# Editing a minibinder against a Paenibacillus MarR regulator

The target is a MarR family winged helix-turn-helix transcriptional regulator from Paenibacillus.

Target sequence: MTRRKRVDRIQKQDIHHIYNMYNVLGRRWMTDWNKRTTMNVPHTHFMALEILELEGPQRATVLANTLAITSGGVTVMTDKLVKNELVKRVMQEDDRRVVMLEITEKGRAVLFELQEQRTIMIDDLMKDLTESEVQELLRIYKKLLDAHQD

Starting binder: DLLEELYSFYKSIIDSSDLDDETKDSMNRQLDFVRRLSKKIAEEGGEGDEIRAILVFLYYIHFFFFQLQENQ

Predicted starting complex, target first:
């Protein structure tokens, strides 16, 4: 019993260490994004463009909910996106009081450039791993998922 | 399909949690967005885009559920 509890605690410490390293990589990713963007587009604004392209026109309150930002935060973001002509405000056809946000053709062009930047950053992240190492990471991750489903 | 396994895993955690309904709805919207985005990446890409789709899924889930966003 005491020996089992020591092993369980060691395994939990290893999991916490892996989780912390994963968080460090995520924060470095965000820093690298902000350094690389040629359009000076924050990552949150990039995600807004992705939502609008993937899901179509949205009300600002819905977009704020999806992005987990405040109503003041979404107002600042949408004002900048509209000023830069990446998004436009349109009235809902059935109710002119309802304002929708819609990505523009200029916004789609910017979105495609930012998506290419993401692909490059993913490839740079993976450049030092062999194909075998990537497959081993996927296998280990799947093993962890299966263990948590009982 | 690992993307669907990831989606099902996180949806189960959200739905079985004791978080309030408003929080669950927000997290399910985020999960649904991440699922659709990852699927699009996997479908439109060539070889290796499945791995990229999985990494995008994990990054955005981590961003939404476990770490603060850039402006939060």
């Amino acid at each position: 019993m005491t020996r089992r509890k020591r092993v369980d605690r060691i395994q939990k410490q290893d999991i916490h260490h892996i989780y912390n390293m994963y968080n460090v990589l995520g924060r470095r990713w965000m820093t690298d994004w902000n350094k690389r963007t040629t359009m000076n587009v924050p990552h949150t604004h990039f995600m807004a463009l992705e939502i609008l392209e993937l899901e179509g026109p949205q009300r600002a309150t819905v977009l704020a909910n999806t992005l987990a930002i405040t109503s003041g935060g979404v107002t600042v973001m949408t004002d900048k996106l509209v000023k830069n002509e990446l998004v436009k405000r349109v009235m809902q056809e059935d109710d002119r009081r309802v304002v929708m946000l819609e990505i523009t053709e200029k916004g789609r062009a910017v979105l495609f450039e930012l998506q290419e930047q993401r692909t490059i950053m993913i490839d740079d992240l993976m450049k030092d791993l062999t194909e075998s190492e990537v497959q081993e990471l996927l296998r280990i991750y799947k093993k962890l998922l299966d263990a948590h489903q009982d | 399909d690992l993307l669907e396994e990831l989606y099902s895993f996180y949806k189960s955690i959200i739905d079985s949690s004791d978080l309030d309904d408003e929080t669950k709805d927000s997290m399910n919207r985020q999960l649904d967005f991440v699922r659709r985005l990852s699927k699009k990446i996997a479908e439109e890409g060539g070889e290796g885009d499945e791995i990229r789709a999985i990494l995008v899924f994990l990054y955005y889930i981590h961003f939404f559920f476990f770490q603060l966003q850039e402006n939060q």

All structures and binding effects described here were computed, not measured.

## 1. F9->I/L37->H

With F9->I/L37->H, the design ranked far lower than the start. Binder F9 had rested against target L145 and H148, and binder L37 against target E50. The edited binder could not be placed reliably, so its contacts offered no explanation.

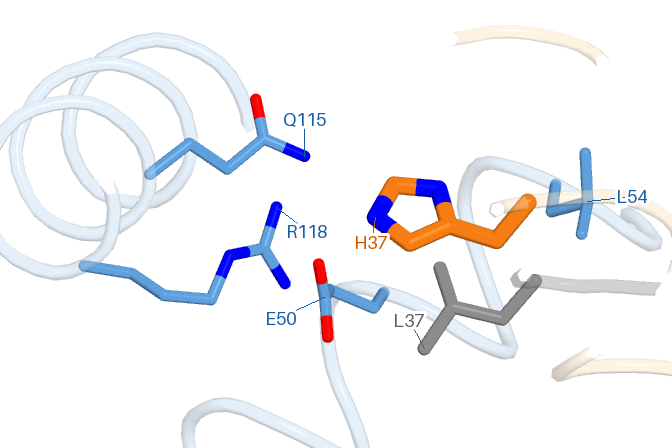
L37->H near target E50, L54, Q115 and R118, with the old side chain gray, the new one orange and target residues blue. These views use one predicted model apiece and draw its polar contacts as dashes; the text goes by what most predictions agree on, which may be fewer bonds.

## 2. R36->N/I51->R/Y59->E

These edits were expected to reduce affinity. Binder N36 lost arginine's salt bridge to target E55. R51 paired with target E131 but gave up target L138, while E59 paired with target R118 and left target W29. Binder Y60 also lost its hydrogen bond to that arginine. The new charge pairs apparently did not repay these losses.

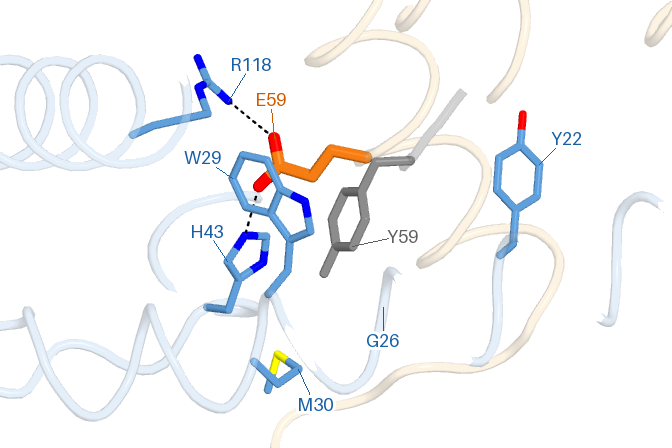
Y59->E among target residues including W29, H43 and R118.

## 3. L2->I/Y59->K/E70->L

The modelled interface deteriorated with this trio. Binder I2 reached target K142, whose salt bridge to binder E5 disappeared. K59 kept tyrosine's contact with target W29 but not with H43, and binder L70 made no lasting contact. Either loss may have contributed.

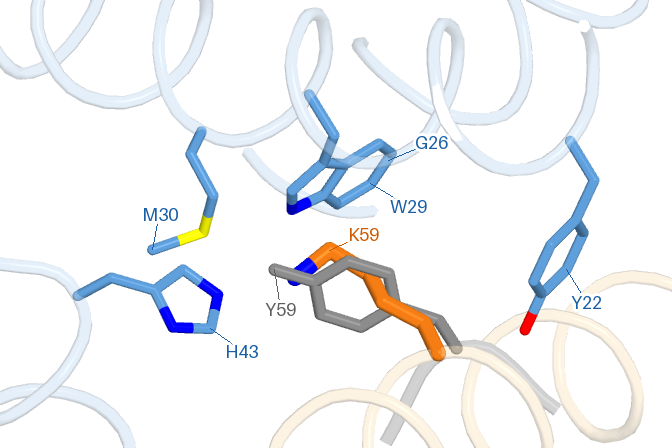
Y59->K beside target W29, M30 and H43.

## 4. I51->T/Q67->Y/E70->Q

This step left the ranking about level. Binder I51 had packed against target V134 and L138, which the smaller threonine only grazed. Binder Y67 gained contact with target M30, possibly offsetting that, while Q70 stayed unengaged.

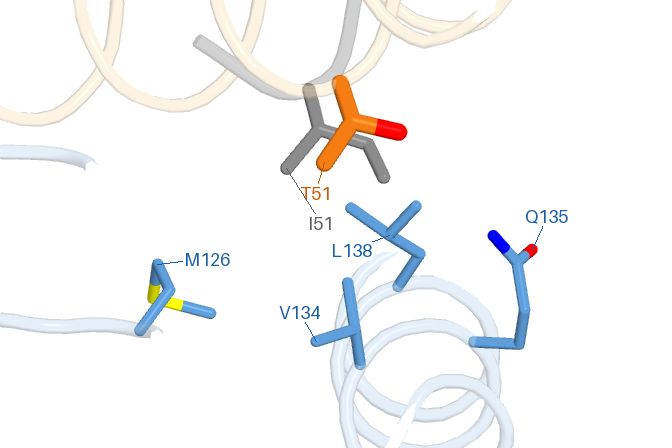
I51->T facing target M126, V134, Q135 and L138.

## 5. Q67->N/E70->L/Q72->R

Predicted affinity hardly moved after these edits. The original residues, near the binder's C-terminus, had only brushed the target, and their replacements made no persistent contact. The starting sequence remained the parent sequence.

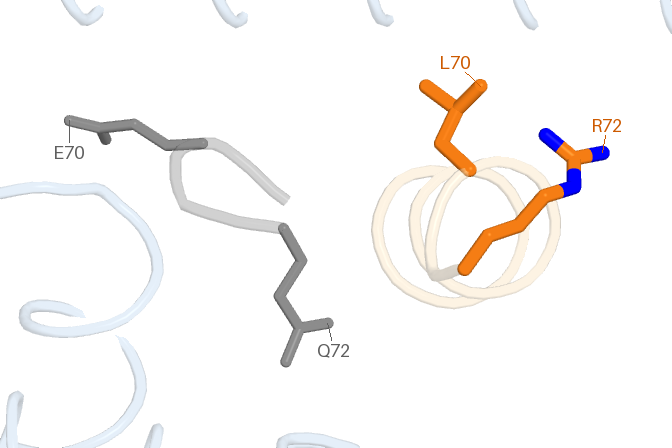
Q72->R and E70->L, with the old binder laid onto the new pose and no target residue close enough to draw.

## 6. L2->I/E5->S/E47->L

The modelled interface improved, and L2->I/E5->S/E47->L became the parent sequence. In the binder's first helix, E5 had formed a salt bridge with target K142 but also sat near the like-charged D146. Serine instead touched target L145 and hydrogen-bonded to Q149. Binder I2 settled against target L138, while L47 had no stable partner yet. Relieving charge repulsion may have helped, although no edit was tested alone.

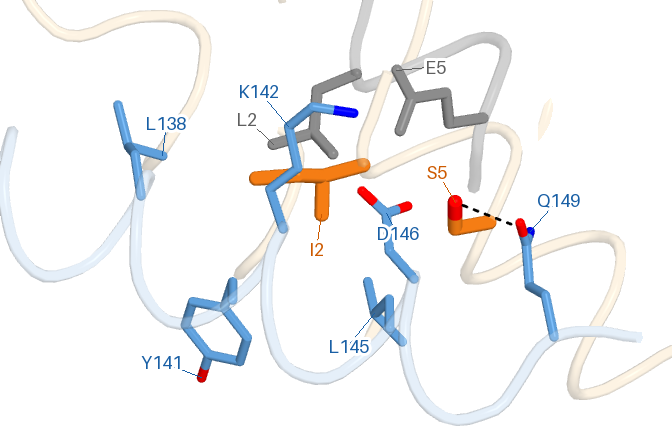
E5->S and L2->I near target L138, K142, L145, D146 and Q149.

## 7. Y60->R/F63->Y/F64->L

A large drop in predicted affinity followed these edits to the binder's third helix. All the original rings had packed against target M47, and Y60 had also hydrogen-bonded to target E50 and R118. No dependable pose emerged. Disrupting this aromatic cluster was a plausible cause, but the edits could not be separated.

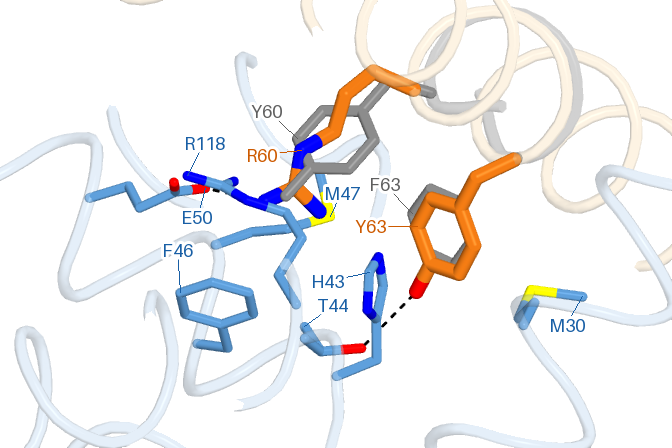
Y60->R and F63->Y around target M30, H43, M47, E50 and R118.

## 8. R29->G/H62->L/E70->D

This design ranked lower than the parent sequence. Binder R29 had hydrogen-bonded to target N65 and leaned on T66. Glycine did neither, and binder S26 lost its bond to the target N65 backbone. Binder L62 shifted from histidine's contacts with target N23 and G26 to Y22 and N23, while D70 remained unengaged. Glycine may also have loosened the second helix.

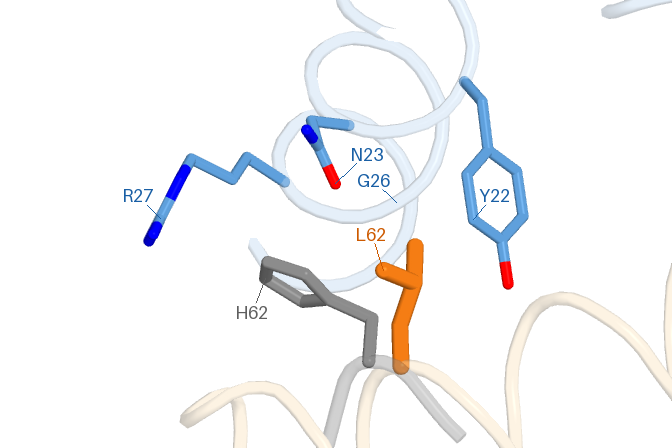
H62->L next to target Y22, N23, G26 and R27.

## 9. Q30->M/R36->K

Q30->M/R36->K was expected to enhance affinity and was carried forward. Binder Q30 had hydrogen-bonded to the backbone of target T66. Methionine instead packed against target M47 and L67, and binder F64 gained target A68. Binder K36 preserved the salt bridge to target E55 but lost contact with L54. A flexible nonpolar side chain plausibly suited the patch around target L67, though the gain belonged to the pair.

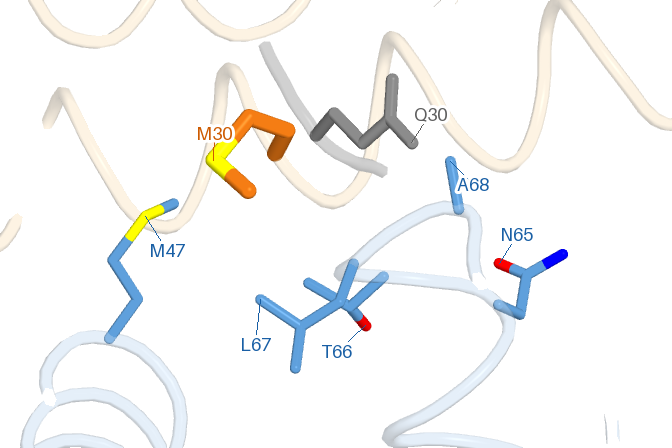
Q30->M near target M47, T66, L67 and A68.

## 10. S26->T/L58->M/F63->Y

Despite looking conservative, these edits made the modelled interface deteriorate sharply. Binder T26 kept contact with target N65 but lost serine's bond to its backbone. M58 still touched target Y22 and Y141, without leucine's backbone hydrogen bond to the former. Y63 added contact with target M47, while binder M30 lost target M47 and L67. Lost hydrogen bonds and rearranged packing may both have mattered.

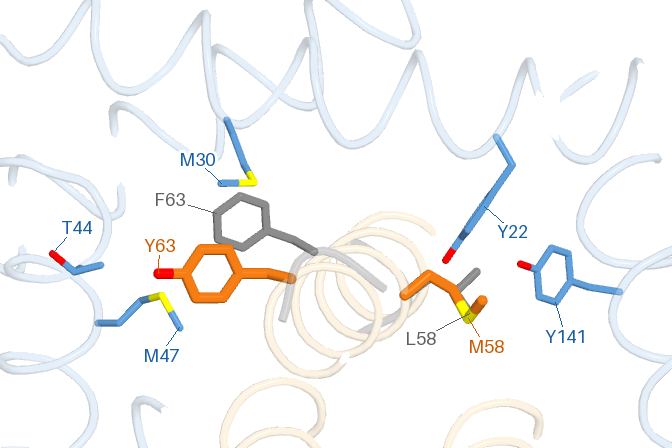
F63->Y and L58->M with target Y22, M30, M47 and Y141.

## 11. D25->S/G48->K/E50->L

This combination ranked higher and became the new parent sequence. Binder position 25 only skimmed target N65 before and after, K48 made no lasting contact, and L50 just reached target L138. The contacts did not explain the gain. Replacing glycine may have steadied the third helix, or shedding negative charge may have helped.

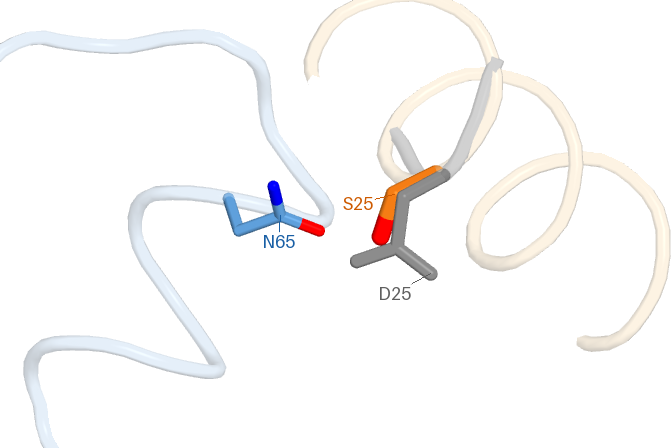
D25->S beside target N65.

## 12. S8->R/F63->R

Expected affinity was essentially unchanged by S8->R/F63->R. Binder position 8 stayed at the fringe, near target Q149. Binder F63 had packed against target G26 and M30, whereas arginine lay against H43. A new hydrogen bond from binder S5 to target D146 may have helped compensate.

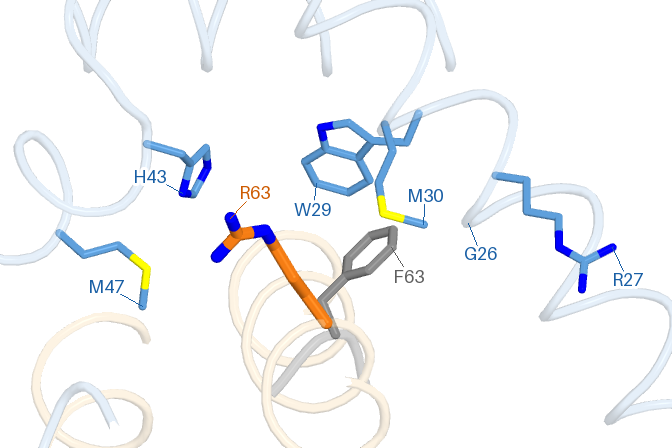
F63->R among target G26, M30, H43 and M47.

## 13. L6->M/Y59->R/F63->R

The ranking held roughly steady with these edits. Binder M6 traded target L145 for Y141. R59 retained target W29 but lost L25 and G26, and R63 made only glancing contacts. Arginine's flat end can lie against aromatic rings, which might explain why it was tolerated at position 59 here, although the background differed from the glutamate and lysine steps.

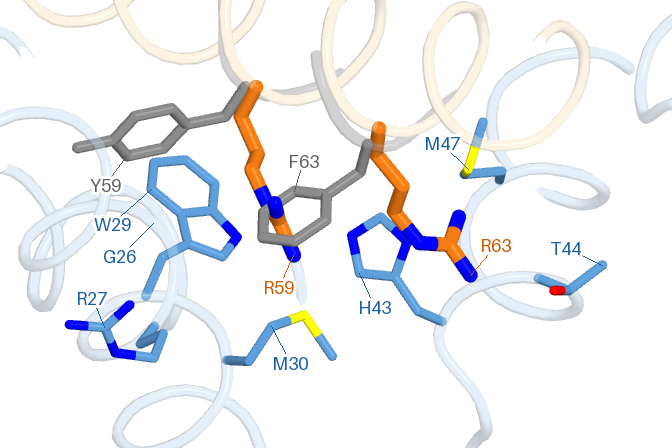
Y59->R and F63->R near target G26, W29, M30 and H43.

## 14. M30->N/R52->S/I54->V

These edits were expected to reduce affinity greatly. Binder N30 lost methionine's packing against target L67. S52 kept target I122 but gave up T119 and the salt bridge to D123. Binder V54 gained packing against target L138, yet binder L55 and F64 lost contacts. The short polar replacements probably could not span the gaps that the longer side chains had filled.

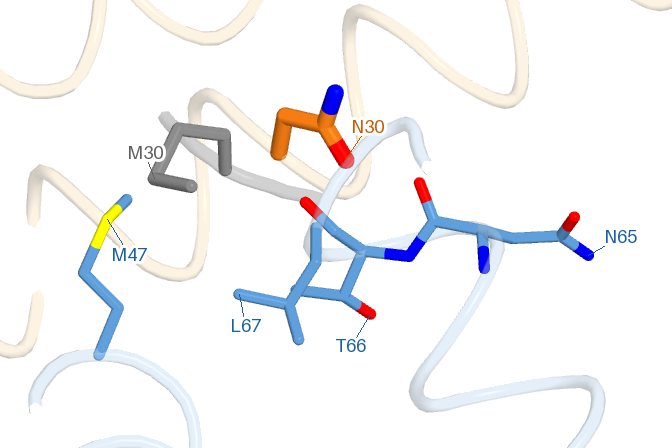
M30->N facing target M47, N65, T66 and L67.

## 15. E4->H/L47->H/F66->M

The modelled interface neither improved nor deteriorated appreciably. Binder L47, by now resting on target E131 and Q135, gave way to a histidine that hydrogen-bonded to the glutamine. This polar edge seemed to accept either interaction. Binder positions 4 and 66 had little or no target contact.

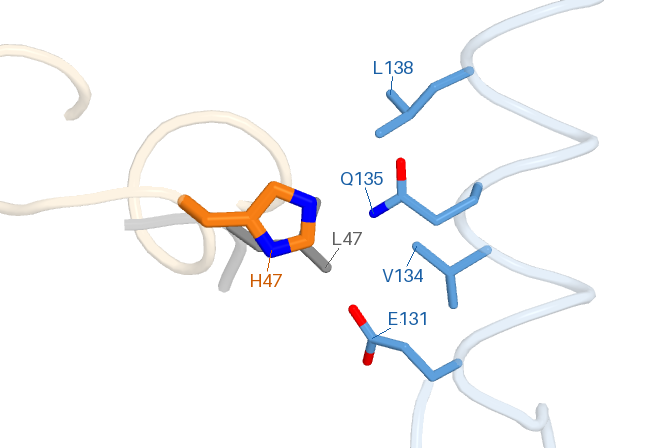
L47->H beside target E131, V134, Q135 and L138.

## 16. L55->Y/F64->L/F66->W

This design ranked about even with the parent sequence. Binder Y55 exchanged target M126 for W29, I122 and L125. The smaller L64 kept target A68 but lost T66 and L67, and W66 stayed unengaged. Packing gained in one place may have balanced packing lost in another.

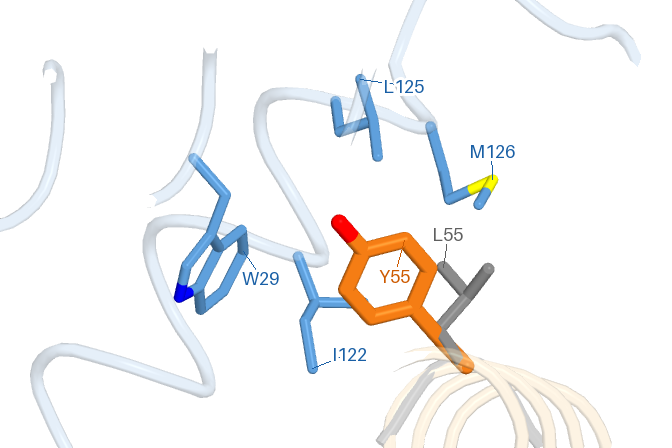
L55->Y among target W29, I122, L125 and M126.

## What the predictions favor

The best design came from step 11 and included the edits from steps 6 and 9. It ranked far higher than the start, with a confidently predicted interface.

Final binder: DILESLYSFYKSIIDSSDLDDETKSSMNRMLDFVRKLSKKIAEEGGLKDLIRAILVFLYYIHFFFFQLQENQ

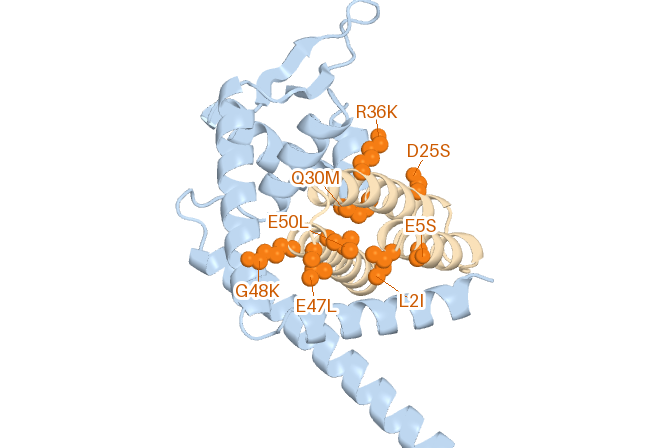
The final complex, with the target pale blue, the binder pale orange and side chains that differ from the start as orange spheres.

The binder's third helix carried much of the modelled interface. The predictions favor keeping its nonpolar I51, L55 and L58 against target V134, M126 and Y141, and its aromatic Y59, Y60 and F64 against target W29, M47 and L67. Binder Y60 also supplied hydrogen bonds to target E50 and R118, and R52 a salt bridge to target D123.

In the second helix, they favor hydrogen-bonding S26 and R29 at target N65, methionine at 30 against target L67, F33 against target I51 and L54, and a positive residue at 36 for target E55. In the first, they favor hydrophobic residues at 6 and 9 against target L145, and a small neutral residue at 5 near target D146.

Binder positions 47, 55, 63 and 64 tolerated some replacements, and the C-terminal end seemed permissive. Changes to avoid include glycine at 29, short polar residues at 30 and 52, glutamate or lysine at 59, tyrosine at 63, and replacing F9 and L37 together. All appeared only in combined edits, so these cautions remain inferences.